# Substitutions in a nanobody against a Pontibacillus dehydratase

The target was a putative pterin-4-alpha-carbinolamine dehydratase from Pontibacillus: MSTLSQTEIKQKHEDIPQWEVKDEVEIERVYTFAQYKDGLEFVQQIGTIADEKDHHPSIRLEYKEVIVALTSHDVGGLTNRDFDLAQRFDEVYENRK

The starting binder was a nanobody of 125 residues: QVQLQESGGGLVQPGGSLRLSCAASGFYFKKYAMSWVRQAPGEGREWVSYISDNGTKTYYADSVKGRFTIARDNVKNTLYLLMDSLKSDDTAVYYCARAFERRRRGRIVLEFDVWGQGTQVTVSS

Modelled complex:
Amino acid sequence: MSTLSQTEIKQKHEDIPQWEVKDEVEIERVYTFAQYKDGLEFVQQIGTIADEKDHHPSIRLEYKEVIVALTSHDVGGLTNRDFDLAQRFDEVYENRK
Amino acid sequence: QVQLQESGGGLVQPGGSLRLSCAASGFYFKKYAMSWVRQAPGEGREWVSYISDNGTKTYYADSVKGRFTIARDNVKNTLYLLMDSLKSDDTAVYYCARAFERRRRGRIVLEFDVWGQGTQVTVSS
């Protein structure tokens, strides 16, 4: 498994436009919430998905936001796993109400 | 190819109303959050309002809260700003922009990657 090219990253990014591509090696999104509890529930939901997929983001829970970052550290960059997981997280966020 | 084009500006008396439109093309409008940003003569750009991609989350600058309403039509790929109770301080060029919530230096900020050309709103008697 190898890292995605710049062209491949650009194509995959179209499915998750709210995510920021950082230095071509990491993707990150801020999810915002009305209440702390909603962010905590979101963390639990995406953590469960990460365990099921055996691929884990960095997650930071703040008062009214959750910051999620993904990279494939085993290959030192971005792979399809990162984008697939990000898309699942976006779906959870959009469907949580 | 990605384009935003504002319309609906004009001259209006204080207390009047205007509706601005922003036509989007060349991208999947429904996947992007949007904002209105204005620039008064001789001043920097001032953020006015934000709407999330599905329209369920809206924010307003304190200076316009209660008077302006942001809305979107994801079928027509159009962003709107409904402006009521206009004041002379609202005189500016109004731009629509694609918006992103980002975390910078420990706080949430809005960043914009695509801008329209702007539409002039003039509030005077």
């Amino acid at each position: 498994m190898s890292t995605l090219s710049q062209t491949e990253i650009k194509q995959k990014h179209e499915d998750i436009p709210q995510w920021e591509v950082k230095d071509e090696v990491e993707i990150e999104r801020v999810y915002t919430f009305a209440q702390y509890k909603d962010g905590l529930e979101f963390v639990q939901q995406i953590g469960t998905i990460a365990d099921e997929k055996d691929h884990h983001p960095s997650i930071r829970l703040e008062y009214k936001e959750v910051i999620v970052a993904l990279t494939s550290h085993d290959v030192g960059g971005l792979t399809n796993r990162d984008f697939d997981l990000a898309q699942r997280f976006d779906e959870v966020y959009e469907n949580r109400k | 190819q990605v384009q935003l084009q504002e319309s609906g500006g004009g001259l209006v008396q204080p207390g009047g109303s205007l509706r601005l439109s922003c036509a989007a093309s060349g991208f999947y409008f429904k996947k992007y959050a949007m904002s209105w940003v204005r620039q008064a003569p001789g001043e920097g750009r001032e953020w006015v309002s934000y709407i999330s991609d599905n329209g369920t989350k809206t924010y307003y600058a304190d200076s316009v809260k209660g008077r302006f309403t942001i809305a979107r039509d994801n079928v027509k790929n159009t962003l709107y700003l409904l402006m009521d109770s206009l004041k002379s301080d609202d005189t500016a060029v109004y731009y629509c922009a694609r918006a992103f919530e980002r975390r910078r230096r420990g706080r949430i900020v809005l960043e914009f990657d695509v801008w329209g050309q702007g539409t002039q709103v003039t509030v005077s008697s």

The site ran across target strands bearing Glu20, Arg29, Val30 and Thr32, the loop at Pro17 and Gln18, and the helix carrying Tyr93 and Glu94. Numbering is sequential along each chain and follows no antibody scheme. All structures and binding effects here were computed, not measured.

## Lys57 to Val

Predicted binding after Lys57 to Val was much stronger. In CDR2, the lysine had hydrogen-bonded to target Thr32 and Tyr93, whereas valine packed against Thr32 and Phe33. Binder Asp53 gained contacts with target Arg29 and Tyr93, and binder Asn54 bonded to that tyrosine's backbone, although binder Lys31 lost a backbone bond to target Gln18. A compact nonpolar residue probably let CDR2 seat better. This candidate became the working design.

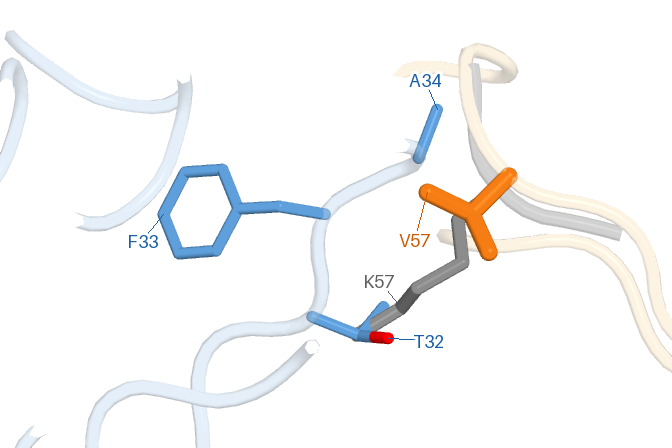
Lys57 to Val near target Thr32 and Phe33, the old binder overlaid on the new pose, with the old side chain gray, the new orange and target residues blue. In every panel, a dashed line is a polar contact in that particular model; the text counts only contacts that most of the models share.

## Tyr32 to Asn

Judged against the working design, the Tyr32 to Asn candidate had a far looser predicted hold. The CDR1 tyrosine had rested on target Pro17, and with asparagine no reliable pose emerged. Aromatic rings stack well on proline, and a small amide probably could not replace that surface.

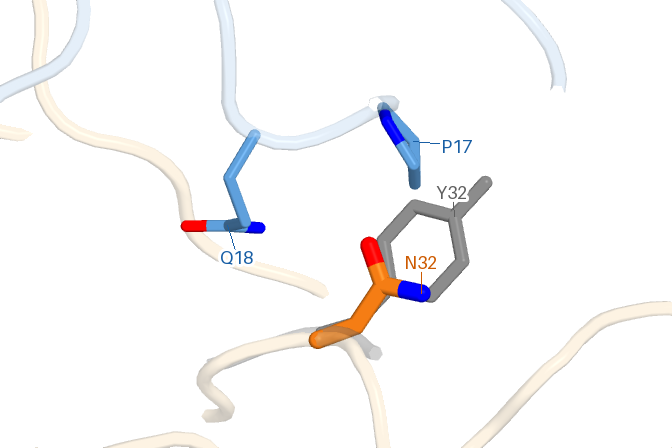
Tyr32 to Asn, overlaid on the earlier pose, beside target Pro17 and Gln18.

## Tyr50 to Leu

All told, the Tyr50 to Leu candidate was predicted to bind much more weakly. It could not be placed confidently, although this CDR2 tyrosine had only grazed target Thr32. So light a contact does not explain the loss; the ring may have supported neighbouring binder loops.

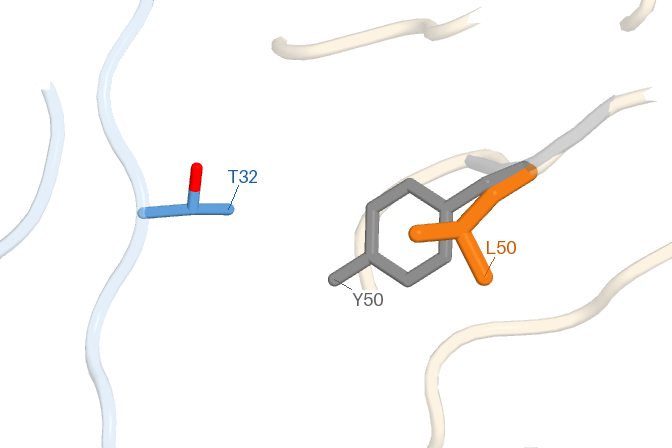
Tyr50 to Leu, superposed on the earlier pose, near target Thr32.

## Arg102 to Gln

With Arg102 to Gln, modelled binding weakened sharply. The CDR3 arginine had hydrogen-bonded to the backbone of target Gln18 and lain against Glu20. Glutamine gave no dependable pose, perhaps because it lacked both the reach and the positive charge that suited this acidic spot.

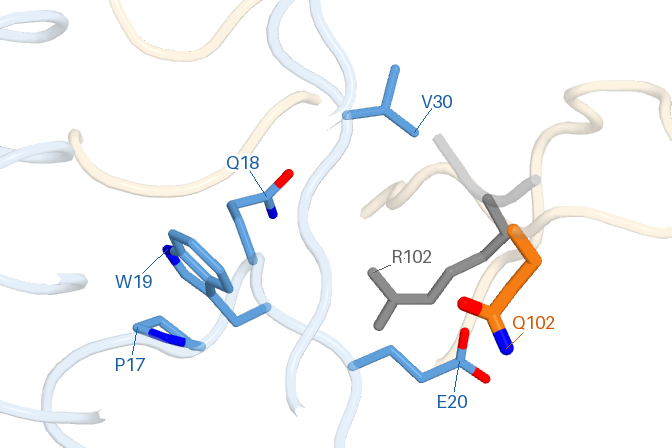
Arg102 to Gln, set on the earlier pose, beside target Gln18 and Glu20.

## Arg104 to His

The Arg104 to His candidate showed far poorer predicted binding. Arginine had made a salt bridge from CDR3 to target Glu20, and the variant's placement was uncertain. Histidine, shorter and mostly neutral, was unlikely to sustain that pairing.

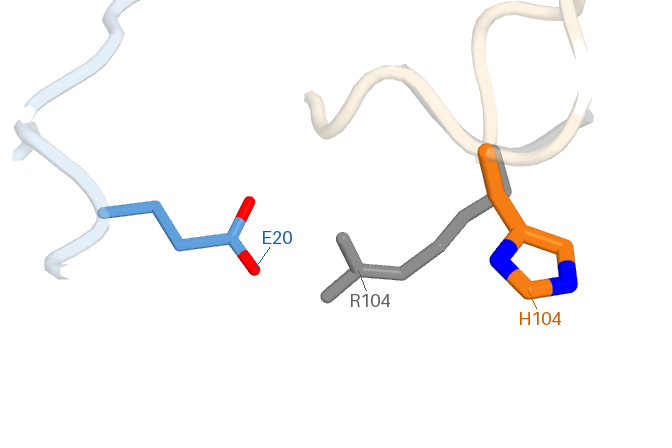
Arg104 to His beside target Glu20.

## Arg102 to Lys

Computed binding after Arg102 to Lys was weaker. Lysine still lay against target Glu20 but missed the Gln18 backbone, and binder Arg103 lost its packing on target Arg60. The loss was milder than with glutamine, suggesting that charge did part of the job and arginine's hydrogen bonding added to it.

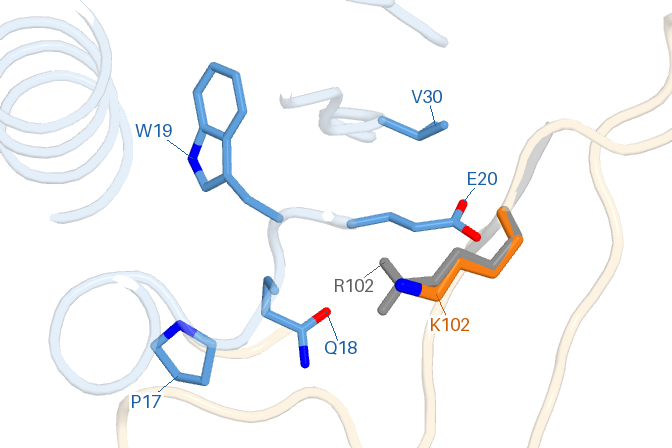
Arg102 to Lys near target Gln18 and Glu20.

## Ala99 to Tyr

Relative to the working design, Ala99 to Tyr gave a much looser modelled hold. This CDR3 alanine had bonded through its backbone to target Gln18, and the variant yielded no trustworthy pose. A bulky ring probably could not fit where the main chain approached so closely.

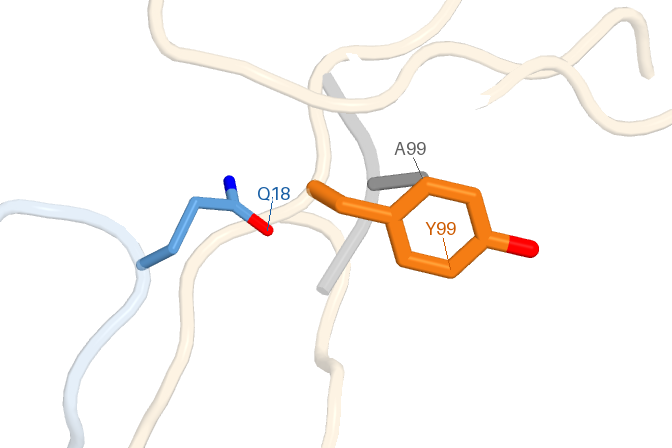
Ala99 to Tyr, overlaid on the earlier pose, beside target Gln18.

## Asp53 to Ser

Overall, the Asp53 to Ser candidate was expected to bind more weakly. The CDR2 aspartate had formed a salt bridge with target Arg29 and packed against Tyr93. Serine only brushed both, and binder Asn54 also lost its packing on that tyrosine. The carboxylate apparently helped anchor the loop.

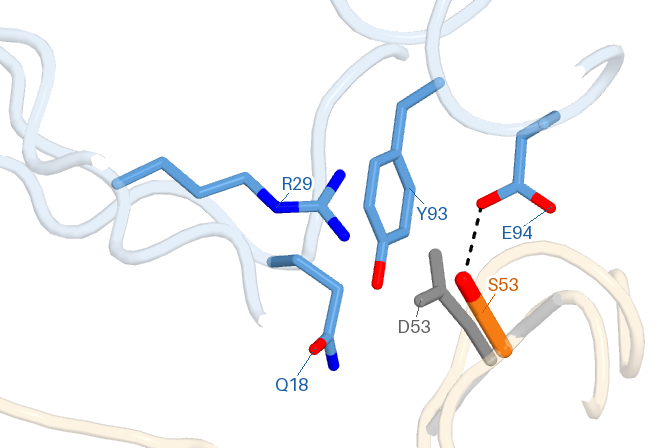
Asp53 to Ser near target Arg29, Tyr93 and Glu94.

## Tyr28 to Lys

With Tyr28 to Lys, predicted binding improved. The CDR1 tyrosine had made no persistent target contact, and lysine only just reached target Asp15. That explains little by itself, though a positive charge near an acidic surface may have helped at longer range. Lys28 joined Val57 in the working design.

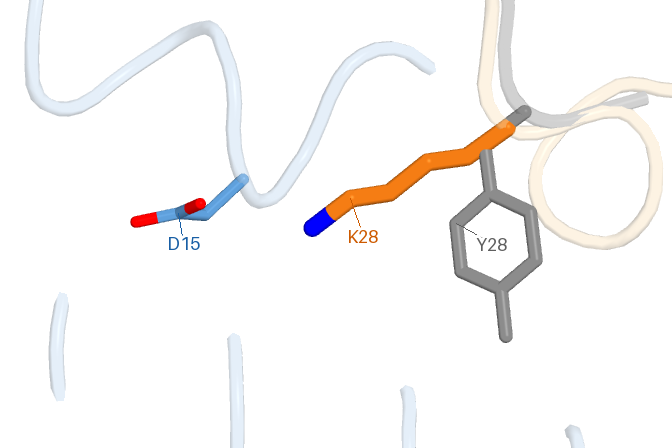
Tyr28 to Lys near target Asp15.

## Asn54 to Phe

The Asn54 to Phe candidate showed much poorer computed binding. Phenylalanine preserved this CDR2 position's packing on target Tyr93 and Glu94 but could not hydrogen-bond to the Tyr93 backbone. Binder Asp53 also lost its packing on target Tyr93, and binder Ala99 its bond to target Gln18. A new contact from binder Ile108 to target Ile67 evidently did not compensate.

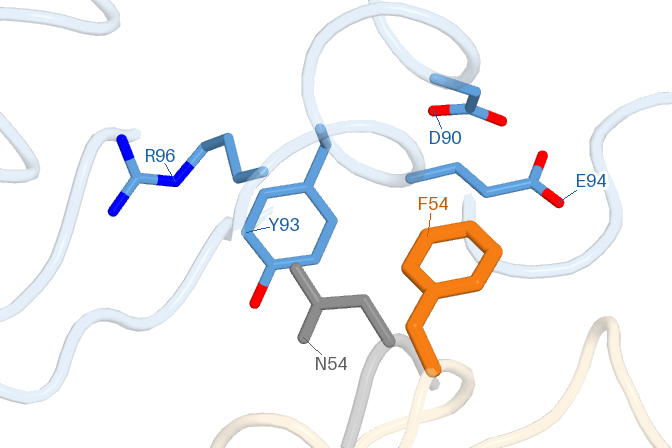
Asn54 to Phe beside target Tyr93 and Glu94.

## Lys31 to Phe

Binding after Lys31 to Phe was predicted to be far weaker. Both CDR1 side chains touched target Pro17, but only lysine bonded to the Asp15 backbone. Binder Lys30 lost its salt bridge to target Glu94, which now lay near the like charge of binder Asp53. The amine probably helped position the loop.

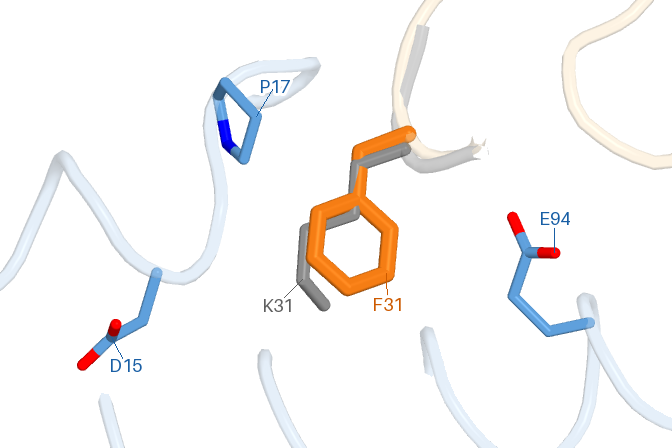
Lys31 to Phe near target Asp15, Pro17 and Glu94.

## Glu101 to Leu

Compared with the working design, the Glu101 to Leu candidate had a firmer predicted hold. The CDR3 glutamate had packed against target Val30 and Thr32 while sitting close to acidic Glu65. Leucine kept the packing and presumably relieved the repulsion. Binder Arg103 gained a salt bridge to target Glu28, and binder Ile108 reached target Ile67, though binder Arg104 now lay near positively charged target Lys22. Leu101 was carried forward.

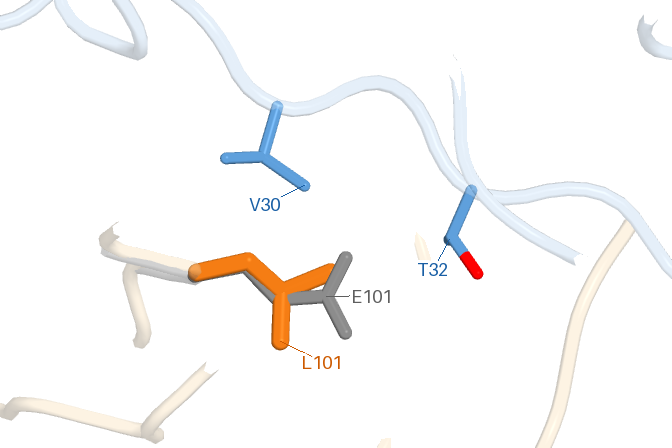
Glu101 to Leu beside target Val30 and Thr32.

## Ala33 to Ser

On balance, the Ala33 to Ser candidate was predicted to bind about as well. In CDR1, serine turned a glancing contact with target Gln18 into a hydrogen bond, but binder Arg103 lost its bridge to target Glu28. The effects may have cancelled, and alanine stayed.

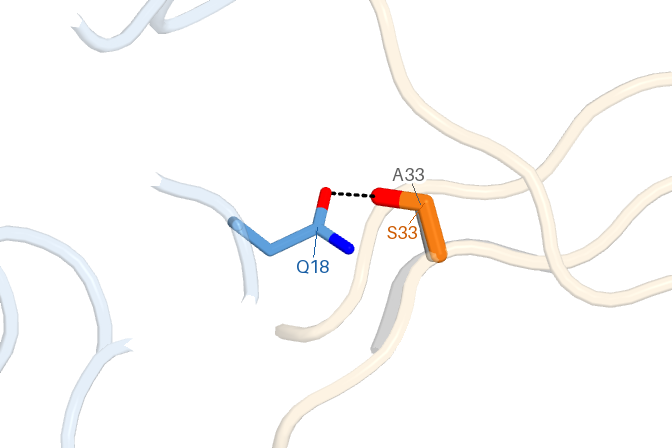
Ala33 to Ser beside target Gln18.

## Phe100 to Leu

With Phe100 to Leu, computed binding weakened. Both CDR3 residues packed against target Gln18, while the salt bridge to target Glu94 passed from binder Lys30 to Lys31. The contacts offer no clear cause, though the flat ring may have covered the glutamine better.

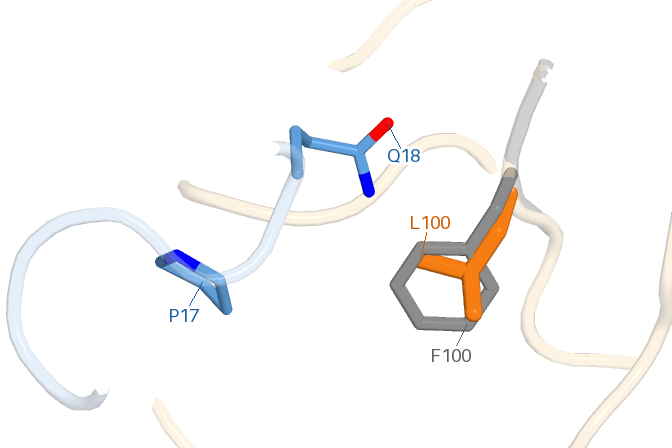
Phe100 to Leu near target Pro17 and Gln18.

## Val57 to Asp

The Val57 to Asp candidate showed far poorer modelled binding. Aspartate still touched target Phe33, and added hydrogen bonds to Tyr93 and the Ala34 backbone and a salt bridge to Arg96. However, neither it nor binder Tyr50 now packed on target Thr32, binder Asp53 slipped off target Tyr93, and binder Lys30 lost target Glu94. As with lysine here, polar bonds apparently did not repay the cost of desolvating a charge and unsettling its neighbours.

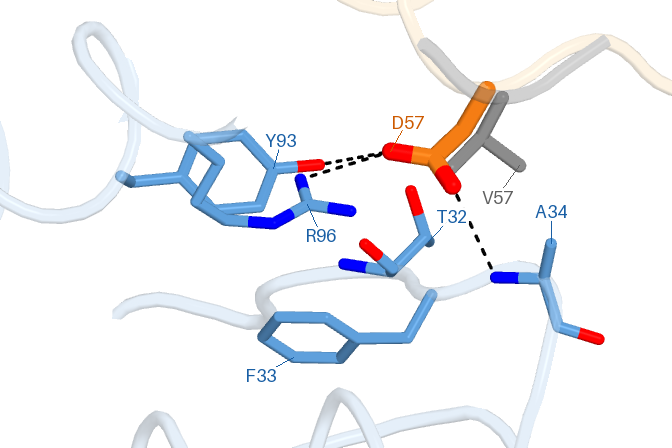
Val57 to Asp among target Thr32, Phe33, Ala34, Tyr93 and Arg96.

## Tyr59 to Glu

Predicted binding after Tyr59 to Glu was about the same. The CDR2 tyrosine had hydrogen-bonded to target Thr32, whereas glutamate found no lasting partner, and binder Ile108 lost contact with target Glu65. These interactions seemed to contribute little, and the working design kept tyrosine.

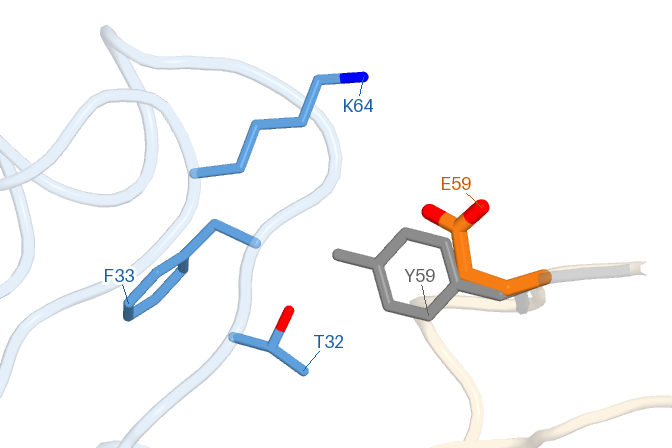
Tyr59 to Glu near target Thr32, Phe33 and Lys64.

## The final design and what the predictions favored

The best design combined Lys57 to Val, Tyr28 to Lys and Glu101 to Leu. It had a confidently modelled interface and was predicted to bind far more strongly than the start.

Its sequence was: QVQLQESGGGLVQPGGSLRLSCAASGFKFKKYAMSWVRQAPGEGREWVSYISDNGTVTYYADSVKGRFTIARDNVKNTLYLLMDSLKSDDTAVYYCARAFLRRRRGRIVLEFDVWGQGTQVTVSS

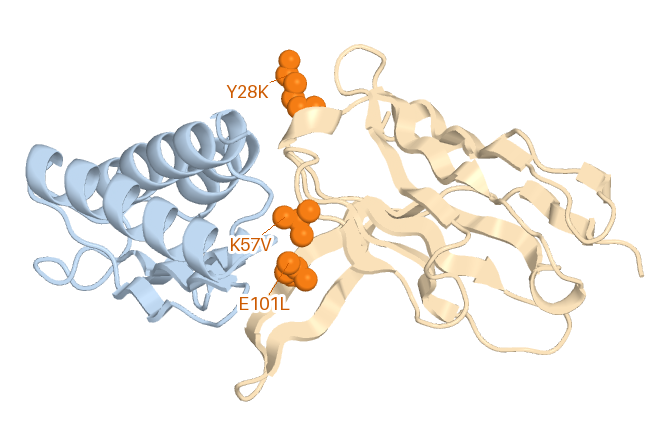
The final complex, with the target pale blue, the binder pale orange and the substituted side chains as orange spheres.

The predictions favored nonpolar residues at binder positions 57 and 101, over target Val30, Thr32 and Phe33. Around that patch they favored complementary charges: binder Asp53 with target Arg29, binder Arg102 and Arg104 by target Glu20, and binder Lys28 near target Asp15. They also preferred side chains able to bond to the target backbone, as binder Lys31, Asn54 and Arg102 did, together with aromatic rings at binder positions 32, 50 and 100 and a small residue at 99. Binder positions 33 and 59 each tolerated the one substitution tried.

The models disfavored charge at binder position 57, an acid at 101, bulk at 99, and trading a backbone hydrogen bond for an aromatic ring. Added polar contacts brought no predicted gain in the candidates where established ones gave way around positions 33 and 57.